The target is a DUF600 family protein from Paenibacillus azoreducens, or possibly one domain of it: MEKKMNDLYRIIAETIDQMIPVEWAEFYFNGEVENGEGGVFFFFKPINVDDYVYSLDIPNKYNINSNEYNQLENRLFKTTNDLKNIFLENGQEPWFSIHYETYL

The starting design is an 86-residue minibinder: MISRIEFRKPPPISSDEEDQEERIEAIRKELSDNDEAAKVAIKEKVDRRGEIYYKVILLTRGGRIFVLPAASLELAEFVKEELEKI

The two are predicted to dock like this:
Amino acid sequence: MEKKMNDLYRIIAETIDQMIPVEWAEFYFNGEVENGEGGVFFFFKPINVDDYVYSLDIPNKYNINSNEYNQLENRLFKTTNDLKNIFLENGQEPWFSIHYETYL
Amino acid sequence: MISRIEFRKPPPISSDEEDQEERIEAIRKELSDNDEAAKVAIKEKVDRRGEIYYKVILLTRGGRIFVLPAASLELAEFVKEELEKI
């Protein structure tokens, strides 16, 4: 259980890092899952910039290929869904959303 | 690292401005005195009936995330403007 969860936390962070096209200081992730459906989003703060960028704005803001970005977003959602399934398999109370943050 | 696990569903989709104002005030009361709005975004969604609605998403400088579902874009824009004042 603990090792599987740590692997999924790592994959979430790695996927978000791949989705951010600039150096960043902070991100704030929200994953929502109900019955295998839901969505993911995050905000990030670019290094040395006092502003926050919403994840859905990244492709337009930085001219990122939407197909590559959407594949990463799908991986992010799948990883979040896998994480919720681990909670359920171990008798944990089912959550509606999970928030994950990291600072560099 | 996981900062928060939320067990409650967000409040239902609302078309009522007064209802949204009450929800915004509840957020103000839940936040620490020195926390404030960092970014507000609007995400278009489709409900179970196939109808379009809008999630207004607040990030605070303290790292809190709140989601307020609105029935129309006009109402979502109103909610966004009010949240930005936090």
């Amino acid at each position: 259980m603990e090792k599987k969860m740590n692997d999924l936390y790592r994959i979430i962070a790695e996927t978000i890092d791949q989705m951010i096209p600039v150096e960043w200081a902070e991100f704030y992730f929200n994953g929502e899952v109900e019955n295998g459906e839901g969505g993911v989003f995050f905000f990030f703060k670019p290094i040395n910039v006092d502003d926050y960028v919403y994840s859905l704005d990244i492709p337009n803001k930085y001219n990122i290929n939407s197909n590559e970005y959407n594949q990463l977003e799908n991986r992010l959602f799948k990883t979040t869904n896998d994480l919720k399934n681990i909670f359920l398999e171990n008798g944990q109370e089912p959550w509606f959303s999970i928030h994950y943050e990291t600072y560099l | 690292m996981i900062s928060r696990i939320e067990f409650r569903k967000p409040p239902p989709i609302s078309s009522d401005e007064e209802d949204q104002e009450e929800r915004i005030e509840a957020i103000r009361k839940e936040l620490s005195d020195n926390d404030e709005a960092a970014k507000v975004a609007i995400k278009e969604k489709v409900d179970r009936r196939g109808e379009i609605y809008y999630k207004v998403i607040l990030l605070t400088r303290g790292g809190r995330i709140f989601v307020l579902p609105a029935a129309s874009l006009e109402l979502a824009e109103f909610v966004k403007e009010e949240l930005e004042k936090i």

The site lies mainly on the target's β-strands. The binder's first strand pairs with target residues F96 to E101, while its other strands cover an aromatic patch of Y28, F41, F43, Y52 and Y54. All structures and outcomes here are predictions from a model, and none has been checked by experiment.

Each mutant is built on, and compared with, the best design so far, called the incumbent. Substituted positions are the binder's, and the residues they contact are the target's.

## Mutant 1: positions 7 and 43

The substitutions are F to Y at position 7, which packs against E93, P94 and W95, and K to R at position 43, which rests on L56. Predicted binding is improved, and this mutant becomes the incumbent. Y7 keeps the same partners, R43 adds a hydrogen bond to the V40 backbone, and binder V67 meets F41. Arginine's extra hydrogen-bond donors may help, but neither substitution is isolated.

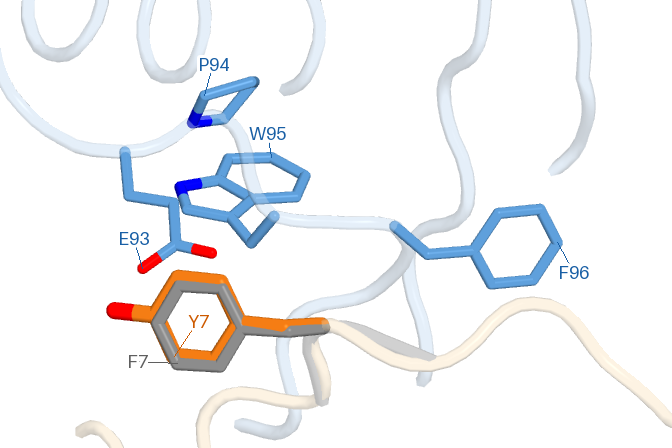
F to Y at position 7 beside target E93, P94, W95 and F96, with the old side chain gray, the new orange and target residues blue. Each close-up shows one of several predicted models, with close polar atoms joined by dashes; only those that persist from model to model count as bonds in the text.

## Mutant 2: position 10

Loop residue P10 lies against F96. With P to I at position 10, the modelled interaction gets much weaker. The isoleucine touches E32 and S97 instead, the pose shifts, and the first strand's backbone bonds rearrange. Proline's rigidity may hold this loop in place.

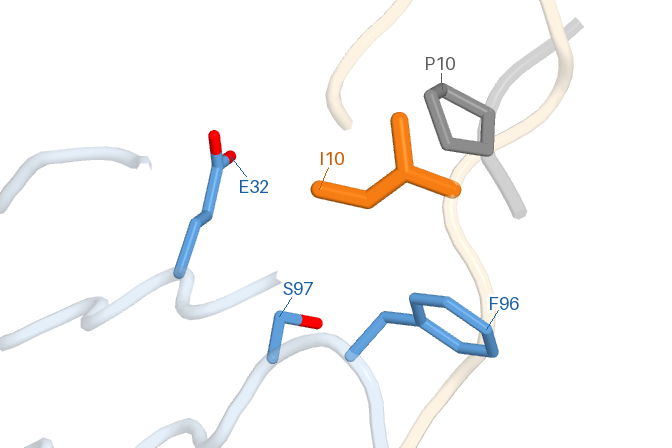
P to I at position 10, with target E32, F96 and S97.

## Mutant 3: position 57

I to V at position 57 shortens a third-strand side chain touching F41, F43 and Y54. The mutant underperforms badly in silico. Valine retains all those partners, though perhaps less snugly, and binder I5 loses F87 and W95. The contacts do not fully explain so large a drop.

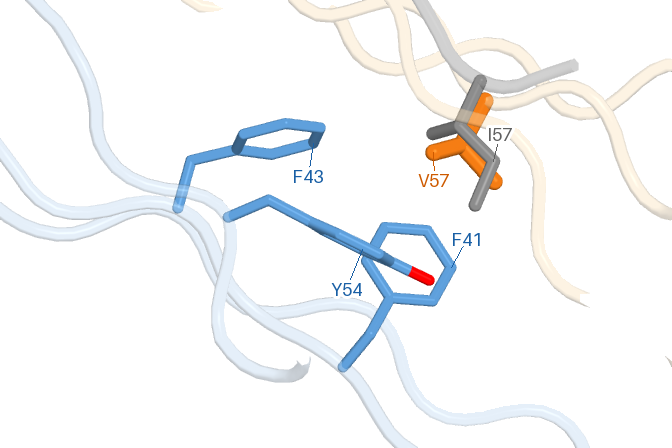
I to V at position 57, with target F41, F43 and Y54.

## Mutant 4: position 2

I to Y at position 2 replaces a residue packed against Y9 and I98. Predicted binding is essentially unchanged, and the incumbent stays. The tyrosine lies against E101 and Y103 and takes over the backbone bond to E101 from binder M1, so new contacts seem to offset lost ones.

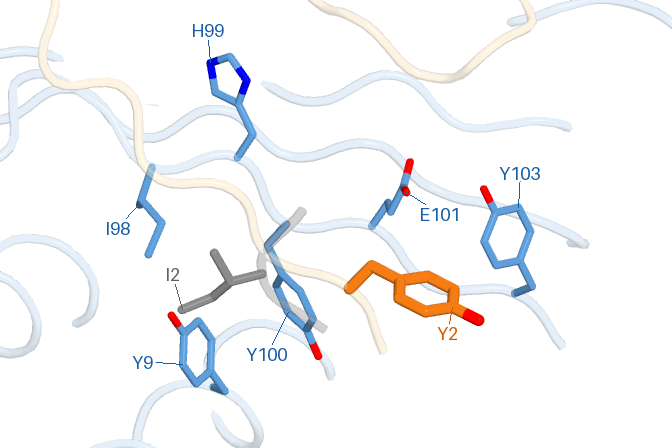
I to Y at position 2, with target Y9, I98, E101 and Y103.

## Mutant 5: position 38

A38, on the second strand, touches Y52. A to M at position 38 is expected to give a far weaker binder. Methionine reaches Y28 as well, but binder R61 loses its salt bridge with D50, suggesting that the added bulk disturbs its surroundings.

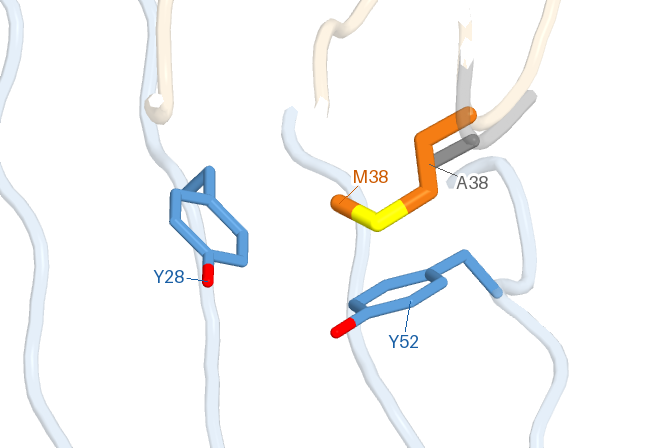
A to M at position 38, with target Y28 and Y52.

## Mutant 6: positions 3 and 10

S to Y at position 3 is combined with P to I at position 10. The serine hydrogen-bonds to the H99 backbone and touches E101; the proline rests on F96. By the model, binding is much less likely. Y3 trades its predecessor's contacts for Y100, and I10 touches E32. The proline substitution is costly alone, so tyrosine's share is unclear.

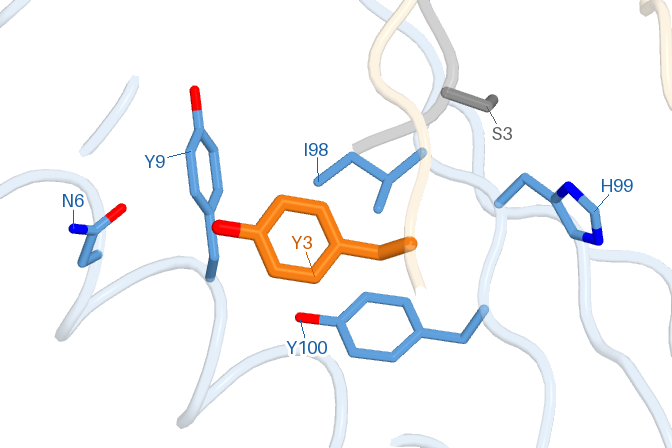
S to Y at position 3 near target Y9, H99 and Y100, with the old binder overlaid on the new pose.

## Mutant 7: positions 3 and 39

S to K at position 3, beside H99 and E101, accompanies K to E at position 39, where lysine packs against F43 and Y52 and forms a salt bridge with D51. Predicted binding is sharply reduced. K3 gains a salt bridge with E101, but E39 retains only F43. Repulsion near D51 is a plausible cause, though untested alone.

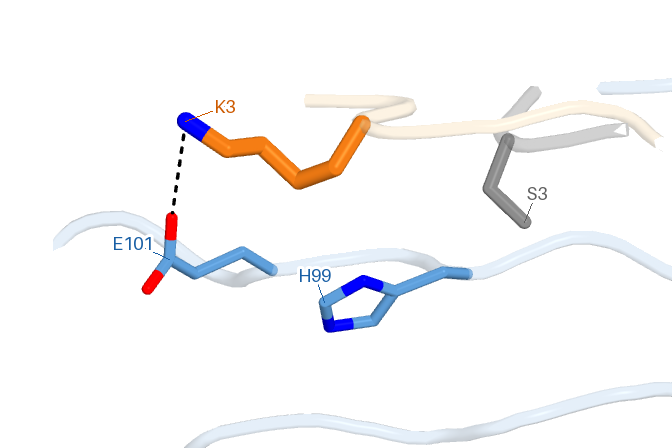
S to K at position 3 near target H99 and E101, with the old binder overlaid on the new pose.

## Mutant 8: positions 1 and 59

This mutant carries M to F at position 1, whose backbone bonds to E101, and L to D at position 59, which sits among Y28, F43 and Y52. It underperforms severely in silico, with no reliable placement on the target. Burying a charge among aromatic rings is probably costly, although phenylalanine may contribute.

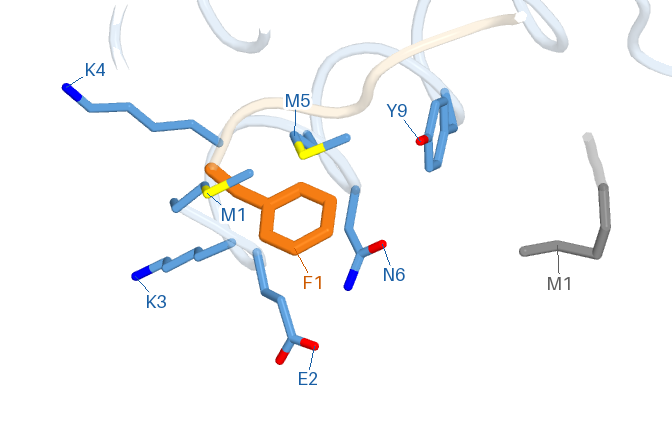
M to F at position 1 near target residues M1 to N6 and Y9, with the mutant overlaid on the earlier pose.

## Mutant 9: position 6

E6 makes backbone hydrogen bonds with F96 and S97. After E to I at position 6, the modelled interaction weakens. Isoleucine keeps the S97 bond and touches H99 but loses the F96 bond, while binder I2 leaves Y9 and I98. The strand pairing appears disturbed.

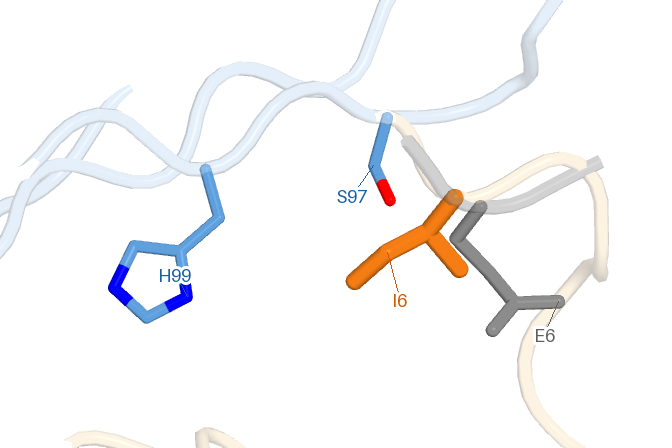
E to I at position 6, with target S97 and H99.

## Mutant 10: positions 1 and 3

M to L at position 1 and S to V at position 3 replace residues hydrogen-bonded to E101 and H99, respectively. A weaker binder is expected. Both new side chains pack against Y9 and Y100, and valine also meets I98, but the original bonds disappear. The hydrophobic pair may pull the strand out of register.

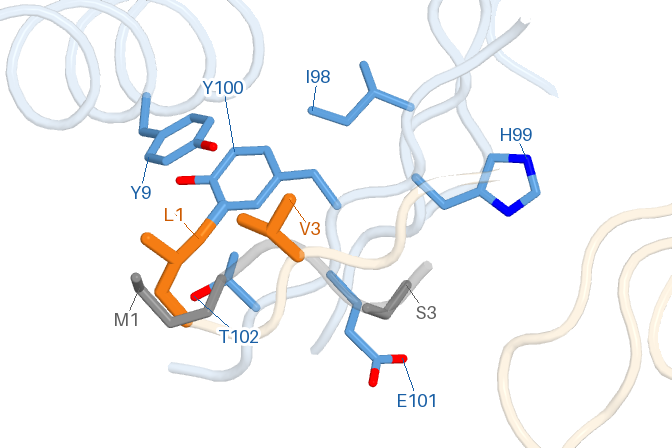
M to L at position 1 and S to V at position 3, with target Y9 and I98 to T102.

## Mutant 11: positions 39 and 43

K to I at position 39 alters the residue contacting F43, D51 and Y52, and R to Q at position 43 alters the one contacting V40 and L56. The mutant performs about equally in silico and is not carried forward. Packing on F43, Y52 and L56 survives while the polar contacts go, suggesting that those are dispensable in this combination.

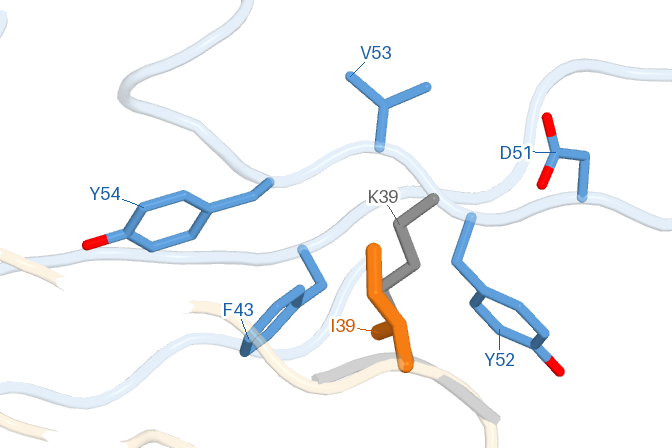
K to I at position 39, with target F43, D51, Y52 and Y54.

## Mutant 12: position 8

R to G at position 8 removes a loop side chain that only grazes F96. The modelled interaction gets stronger, making this the new incumbent. Glycine itself makes little contact, but binder E6 and P11 now pack against F96, while binder K9 loses its salt bridge with E34. Glycine's backbone freedom may let the loop settle around F96.

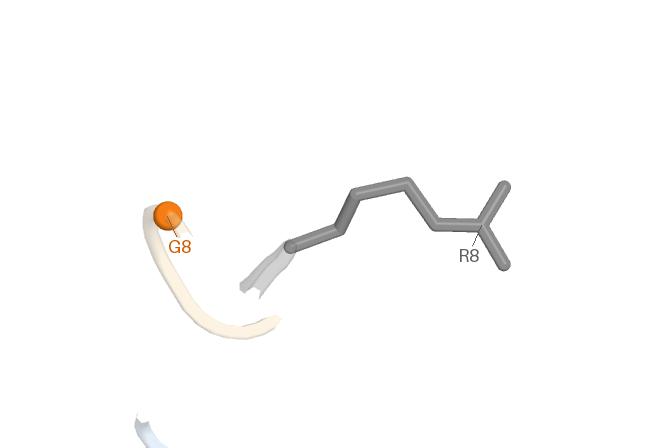
R to G at position 8, with no target residue close enough to be drawn.

## Mutant 13: positions 7 and 10

Y to F at position 7, which now touches E93 and W95, joins P to I at position 10, over F96. Predicted binding is reduced. F7 packs against F87, W95 and I98, I10 against E32 and F96, and binder I2 moves to Y103. The strand seems to slip, possibly through loss of the proline.

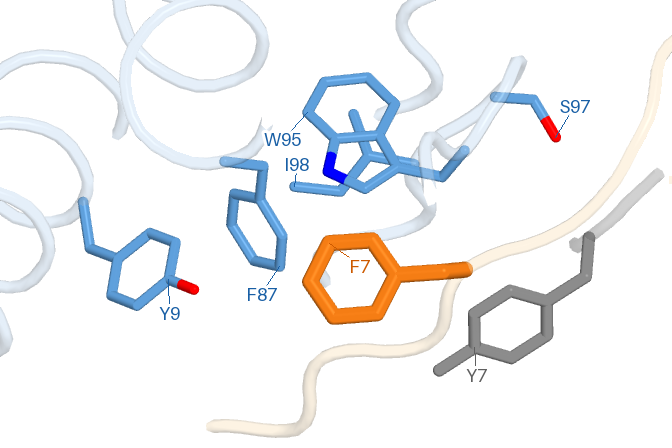
Y to F at position 7 near target F87, W95 and I98, with the old binder overlaid on the new pose.

## Mutant 14: position 43

In this incumbent, R43 contacts V40 and L56 and also forms a salt bridge with E73. R to I at position 43 makes binding less likely, by the model. Only the L56 contact remains. Since glutamine is tolerated in mutant 11, polarity or reach may matter more than charge.

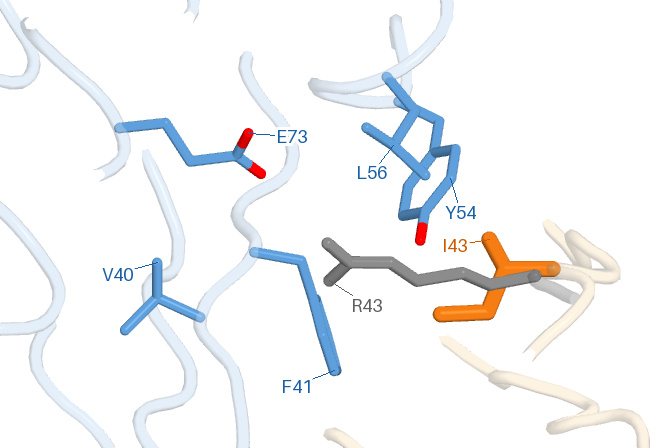
R to I at position 43, with target V40, L56 and E73.

## Mutant 15: position 10

P to I at position 10, over F96, is now tried alone alongside G8. A much weaker binder is expected. Isoleucine keeps F96 and adds E32, yet binder E6 and P11 lose their packing on F96, again pointing to proline's role in shaping the loop. The milder decline in mutant 13 hints that F7 partly compensates.

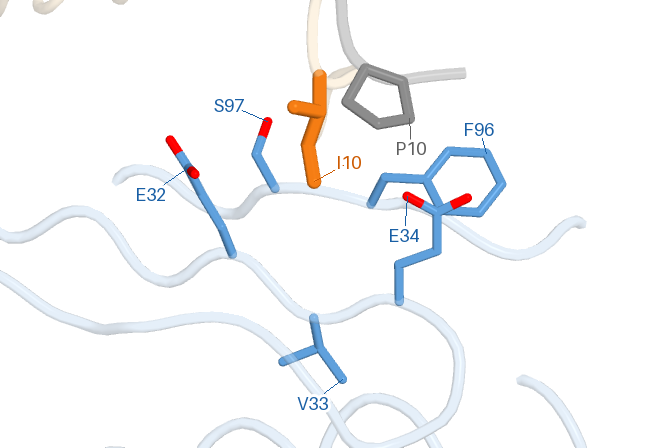
P to I at position 10, with target E32, E34, F96 and S97.

## Mutant 16: positions 4 and 59

R to N at position 4, which pairs with and packs against H99, comes with L to P at position 59, among Y28, F43 and Y52. Predicted binding is greatly reduced, and the model finds no dependable pose. Proline lacks a backbone NH and may disrupt the third strand, but asparagine's part is unresolved.

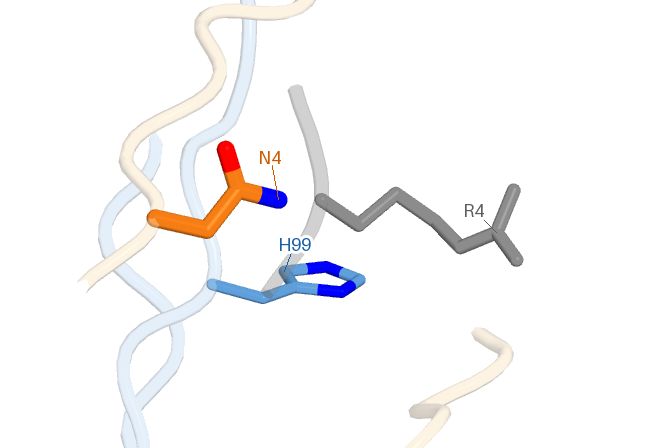
R to N at position 4 near target H99, with the mutant overlaid on the earlier pose.

## Mutant 17: positions 7 and 67

Y to D at position 7 removes the ring against E93 and W95, and V to A at position 67 trims a fourth-strand contact with F41. The mutant underperforms in silico. Aspartate merely brushes P94, W95 and F96, and alanine has no consistent partner. Lost packing at either site could be responsible.

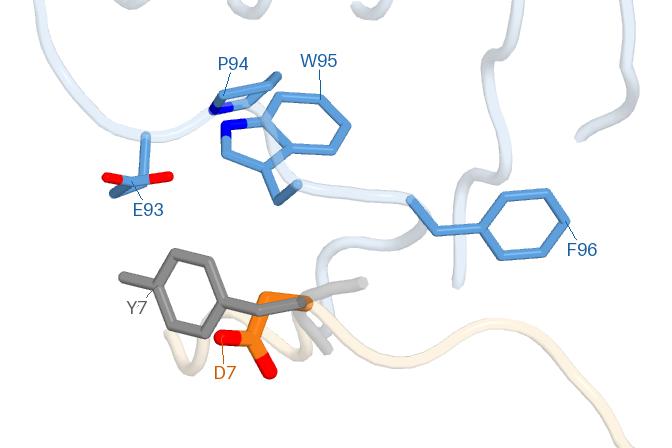
Y to D at position 7, with target E93, P94, W95 and F96.

## Mutant 18: position 59

L to Y at position 59 enlarges the side chain facing Y28, F43 and Y52. By the model, binding becomes far less likely, and no convincing pose emerges. Tyrosine may be too bulky or polar here. Together with the aspartate and proline mutants, this suggests a site closely fitted to leucine.

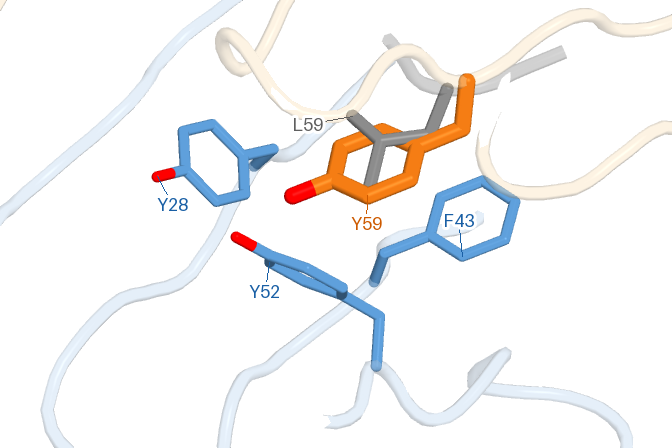
L to Y at position 59, with target Y28, F43 and Y52.

## The resulting design

The best design overall is mutant 12: MISRIEYGKPPPISSDEEDQEERIEAIRKELSDNDEAAKVAIREKVDRRGEIYYKVILLTRGGRIFVLPAASLELAEFVKEELEKI

It carries F to Y at position 7, R to G at position 8 and K to R at position 43. Its interface is modelled with confidence, and it is expected to be a far stronger binder than the starting design.

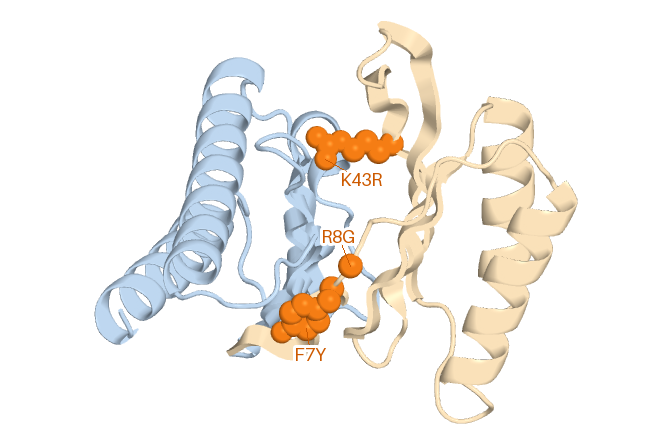
The whole final complex, with the target pale blue, the binder pale orange and side chains that differ from the start as orange spheres.

The predictions favor a first strand that stays paired with target F96 to E101, with serine at binder position 3, glutamate at 6 and an aromatic ring at 7, followed by a loop containing G8 and P10. Over the target's aromatic patch, they favor closely fitted aliphatic side chains: alanine at 38, isoleucine at 57 and leucine at 59. Position 43 appears to suit a long polar residue such as arginine, whereas position 2 accepts tyrosine and position 39 can accept isoleucine, at least alongside Q43. The predictions weigh against replacing P10 with isoleucine, enlarging A38, shortening I57 or altering L59 and, less certainly, against placing an acidic side chain beside target D51.